Engineer: The target is Cupin, from Actinomycetes: MSHPVDDDSKPVDLAALGATLLAATGEDHAGGRAAKTVLHEPGLRATVIALRAGHELAEHDAPPAATLYVHTGQVQLRSDGREQVLTVGQLIAIPHERHSLFAKTDAVVVLTVRYE

The starting nanobody, numbered sequentially along its chain, is: QVQLVESGGGSVQAGGSLRLSCAASGNTSSIEVMGWFRQAPGKEREGVAALLLRPGVAYYADSVKGRFTVSLDNAKNTVYLQMNSLKPEDTALYYCAAVPLDKVFVFADPSKYAYWGQGTQVTVSA

Analyst: Every structure and outcome here is a model's prediction rather than a laboratory measurement.

Engineer: What does F107Y do? This CDR3 phenylalanine rests against target G31 and R33, with a backbone hydrogen bond to R33.

Analyst: It is predicted to destabilize the complex greatly. Tyrosine touches target R33 and L57 but loses G31 and the backbone bond. Accommodating the hydroxyl may displace the loop.

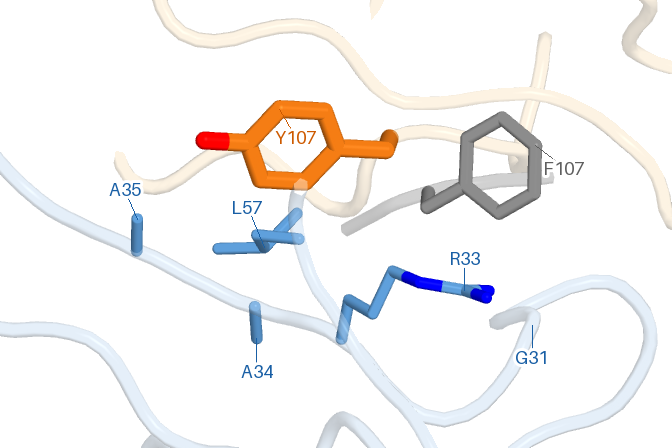
F107Y near target G31, R33 and L57, with the old side chain gray, the new one orange and target residues blue. The close-ups each come from a single predicted structure, whose polar contacts are dashed; the text follows the consensus of the predictions, so the two can differ.

Engineer: And R54D with A58W, in CDR2? R54 touches target Y115 and the similarly charged R45, while binder A58 pairs backbones with the target's A58.

Analyst: The variant ranks lower. D54's backbone bonds to R45 and W58 keeps the pairing, but binder P55 loses target L111. Removing the apparent repulsion isn't enough, though either change could be responsible.

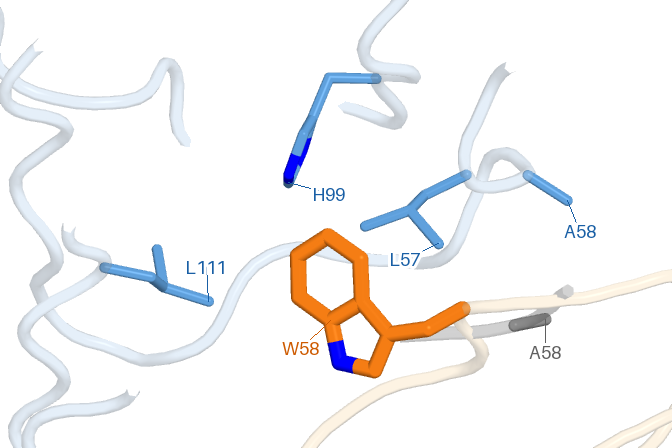
A58W beside target L57, A58, H99 and L111.

Engineer: What about K103G in CDR3? The lysine only grazes target A35 and K36.

Analyst: It ranks about level, so the reference stays. Binder D102 trades its hydrogen bond to target H40 for a backbone bond to K36. The lysine side chain seems dispensable.

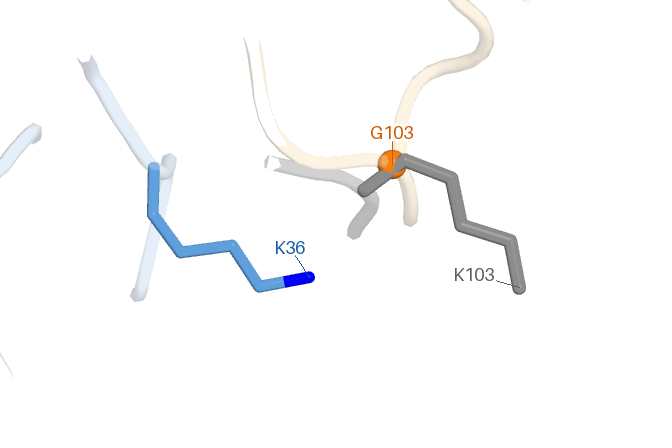
K103G next to target K36.

Engineer: How does F107A fare, removing the ring that lies against target G31 and R33?

Analyst: It is predicted to stabilize the complex and becomes the reference. Alanine keeps both contacts and the backbone bond, while binder V104 gains target K36 and F105 gains A34. A small side chain probably lets the loop settle against this strand.

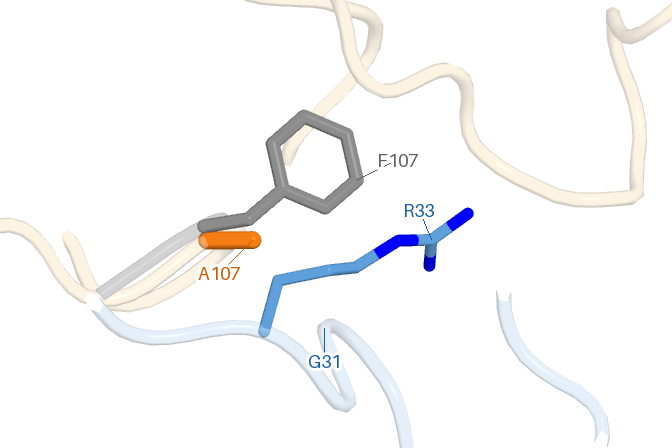
F107A with target G31 and R33.

Engineer: Then A107D, replacing that alanine beside target G31 and R33?

Analyst: This ranks far lower, despite a salt bridge to R33 and an added backbone bond to G31. Stripping water from a carboxylate may cost more than those bonds repay, and binder D109 now sits near the target's negative E27.

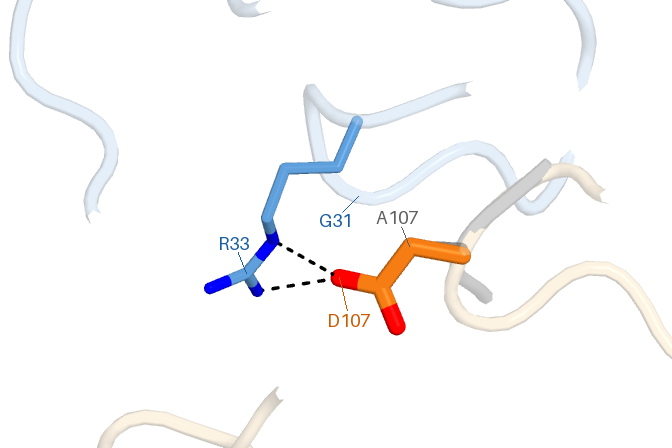
A107D with target G31 and R33.

Engineer: Next door, A108 leans on target A30. What happens with A108F?

Analyst: A large destabilization is predicted. The ring only skims target A30 and G31, suggesting there is no pocket to receive it.

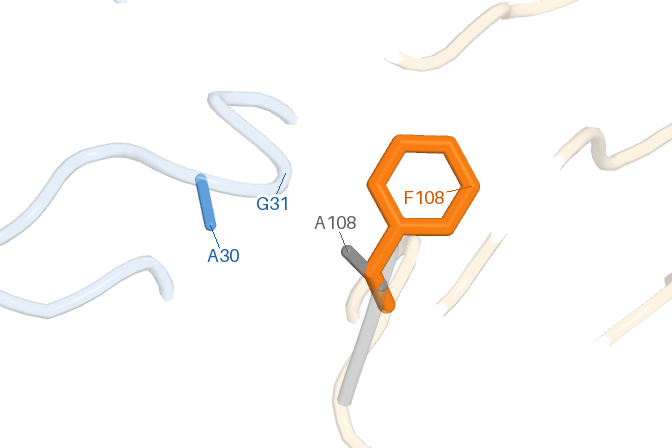
A108F near target A30 and G31.

Engineer: In CDR2, L52 just brushes target A35. What about L52N?

Analyst: The variant ranks much lower. Asparagine makes only faint contact with target T47, and binder V70 loses its backbone bond to H60. Leucine may support the loop's shape, or suit these surroundings better than an unpaired amide.

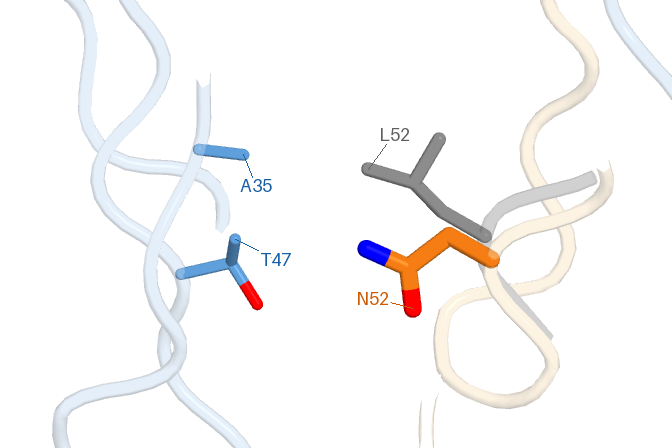
L52N near target A35 and T47.

Engineer: And L101P, where the CDR3 leucine sits against target H40?

Analyst: That is predicted to destabilize the complex sharply. Proline still touches H40, so the contacts explain little. Its restricted backbone may strain the loop.

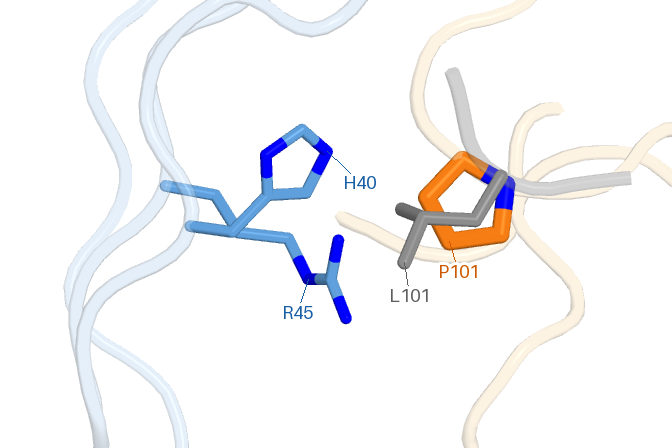
L101P beside target H40 and R45.

Engineer: E32 in CDR1 hydrogen-bonds to target T37 and forms a salt bridge with R45. What does E32D do?

Analyst: It ranks higher and is carried forward alongside A107. Aspartate keeps both interactions, and binder L101 gains contact with T37. The shorter side chain may hold the same charge in place with less flexibility to lose.

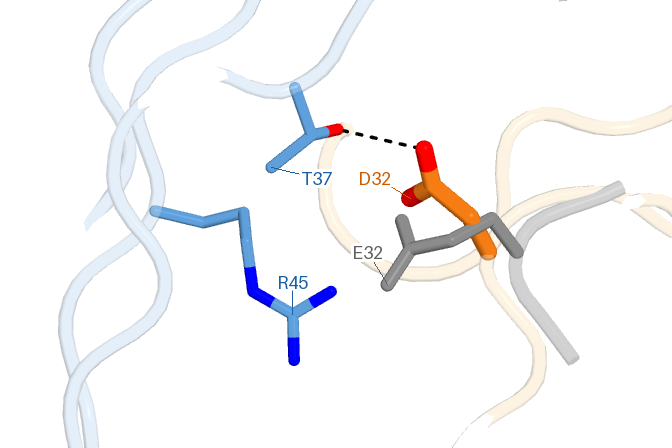
E32D with target T37 and R45.

Engineer: Consider L51V with L52D. L51 rests on target H60, and L52 lightly touches A35, T47 and I49.

Analyst: Together they rank far lower. D52 forms a salt bridge with target R45, but V51 scarcely reaches H60, and CDR3 loses contact with target A24, G31 and A34. The changes aren't separated, though L52N also suggests that polarity suits position 52 poorly.

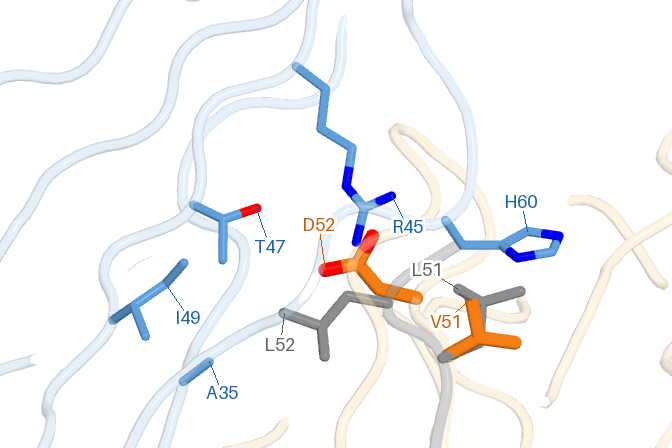
L51V and L52D among target A35, R45, T47, I49 and H60.

Engineer: What about L51Q with F105M? L51 contacts target H60, while F105 lies against A34 and pairs backbones with A35.

Analyst: The pair is predicted to destabilize the complex. Methionine keeps the backbone bond but loses A34, and glutamine hardly meets H60. Poorer packing at either site could account for it.

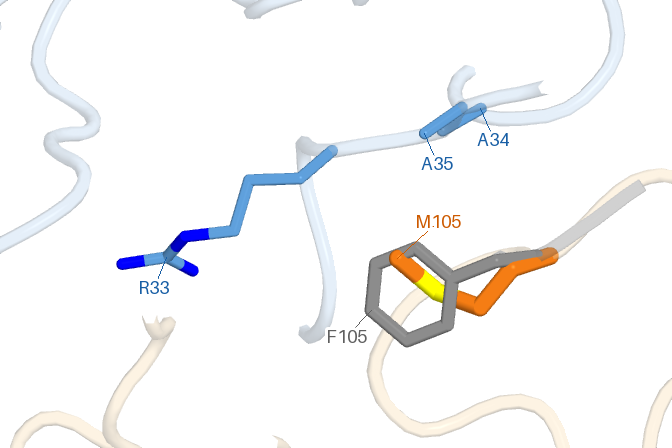
F105M along target R33, A34 and A35.

Engineer: D102 touches and hydrogen-bonds to target H40. How does D102V compare?

Analyst: It ranks far below the reference. Valine only grazes target K36, binder L101 loses H40, and D32 loses its bond to T37. The aspartate probably helps organize this polar patch, although its H40 bond also disappeared with K103G at no evident cost.

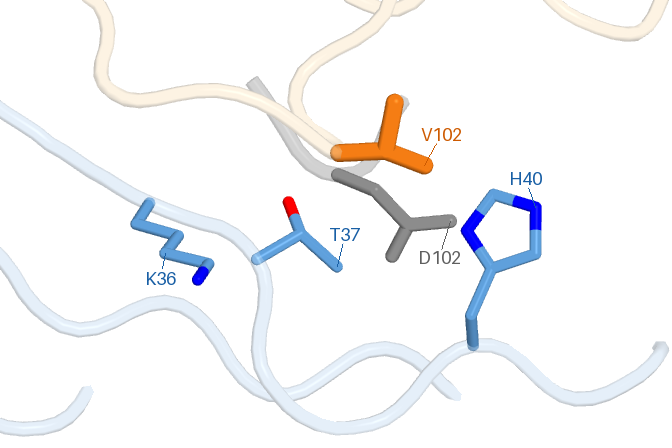
D102V near target K36, T37 and H40.

Engineer: And G56D with V104F? G56 makes backbone bonds with target H60 and D61, and V104 touches L21 and K36.

Analyst: This variant ranks lower, even though F104 adds target T20. D56 keeps the H60 bond and hydrogen-bonds to D61's backbone, but places its charge near D61's. Repulsion or lost glycine flexibility is plausible, as is a cost from the bulkier F104.

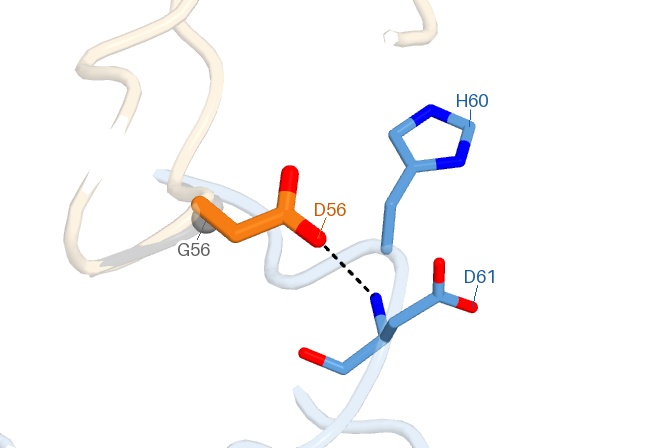
G56D beside target H60 and D61.

Engineer: What happens with P55Q and K103G together? P55 lies against target L111, and K103 has slight contact with A35 and K36.

Analyst: They are predicted to stabilize the complex, and both enter the reference. Q55 keeps L111 and hydrogen-bonds to target T37 and T47, while the backbones of G103 and D102 bond to K36. K103G alone was neutral on an earlier reference, which points toward glutamine satisfying the threonine hydroxyls, but the changes may cooperate.

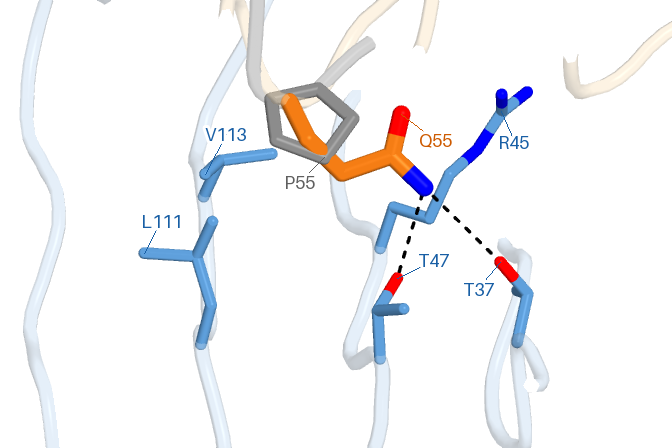
P55Q among target T37, R45, T47, L111 and V113.

Engineer: G103 now bonds to target K36 through its backbone. What about G103N?

Analyst: It ranks much lower. Asparagine loses that bond and only brushes target A35 and K36. The current loop may depend on glycine's flexibility, but lysine was tolerated earlier, so size alone doesn't explain it.

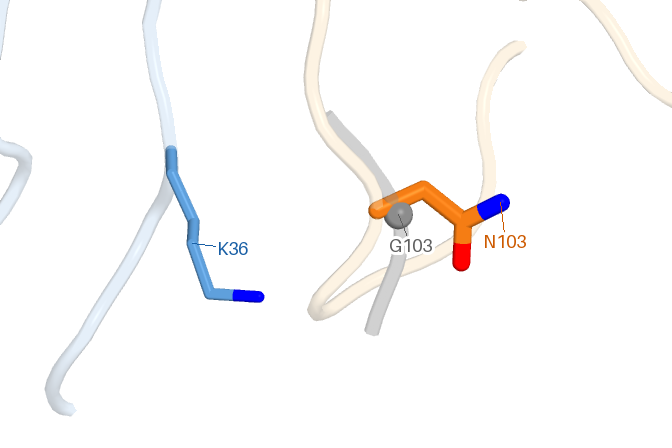
G103N next to target K36.

Engineer: And V104I? The valine now sits only loosely against target L21, A35 and K36.

Analyst: Stability is predicted to be essentially unchanged, so valine stays. Isoleucine makes fuller contact with K36, which apparently adds little.

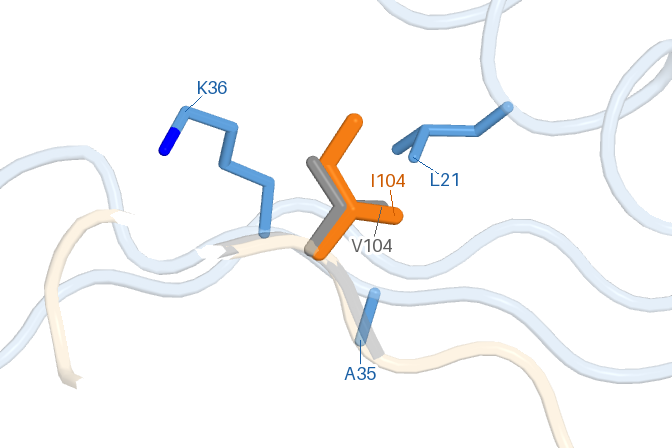
V104I near target L21, A35 and K36.

Engineer: What does Y59V do, where the CDR2 tyrosine leans on target R33?

Analyst: It ranks about the same, and the reference keeps tyrosine. Valine still touches R33, and binder Y60 gains contact with target A58, so the aromatic ring seems unnecessary.

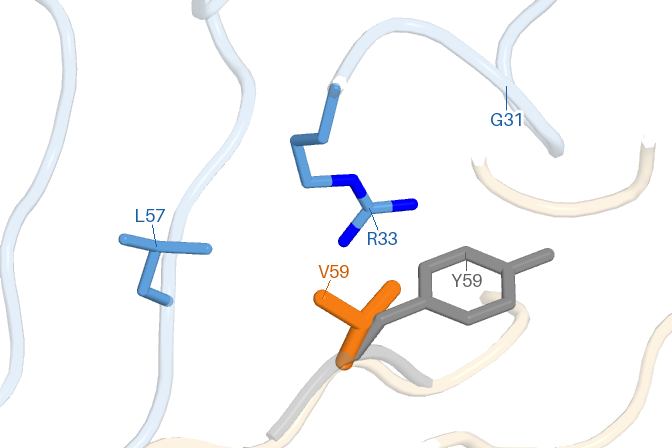
Y59V near target G31, R33 and L57.

Engineer: Which design comes out best overall?

Analyst: The one carrying E32D, P55Q, K103G and F107A. It ranks far higher than the start, with a confidently predicted interface: QVQLVESGGGSVQAGGSLRLSCAASGNTSSIDVMGWFRQAPGKEREGVAALLLRQGVAYYADSVKGRFTVSLDNAKNTVYLQMNSLKPEDTALYYCAAVPLDGVFVAADPSKYAYWGQGTQVTVSA

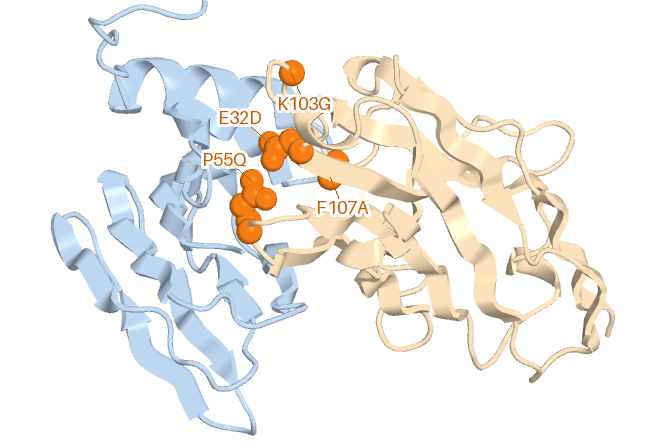
The final complex, with the target pale blue, the binder pale orange and side chains that differ from the start as orange spheres.

Engineer: So what does this target want from a binder?

Analyst: The predictions favor backbone pairing along its exposed strand edges. Binder F105 and A107 pair with target A35 and R33, and the backbones of D102 and G103 bond to K36. In CDR2, G56 and A58 pair with target H60 and A58.

Around that scaffold, they favor a short acid at binder position 32 for target T37 and R45, and glutamine at 55 for T37 and T47, together with glycine at 103. Aspartate is preferred at 102, leucine at 52 and 101, and small, nonpolar alanine at 107 and 108. L51, G56 and F105 are worth keeping, though they were changed only in pairs. Positions 59 and 104 tolerate valine and isoleucine, respectively.

The changes to avoid are aromatic rings at 107 or 108, aspartate at 107, polar residues at 52, proline at 101, valine at 102 and asparagine at 103. A new salt bridge is not reason enough for a change, since the variants that added one at 52 or 107 both rank far lower.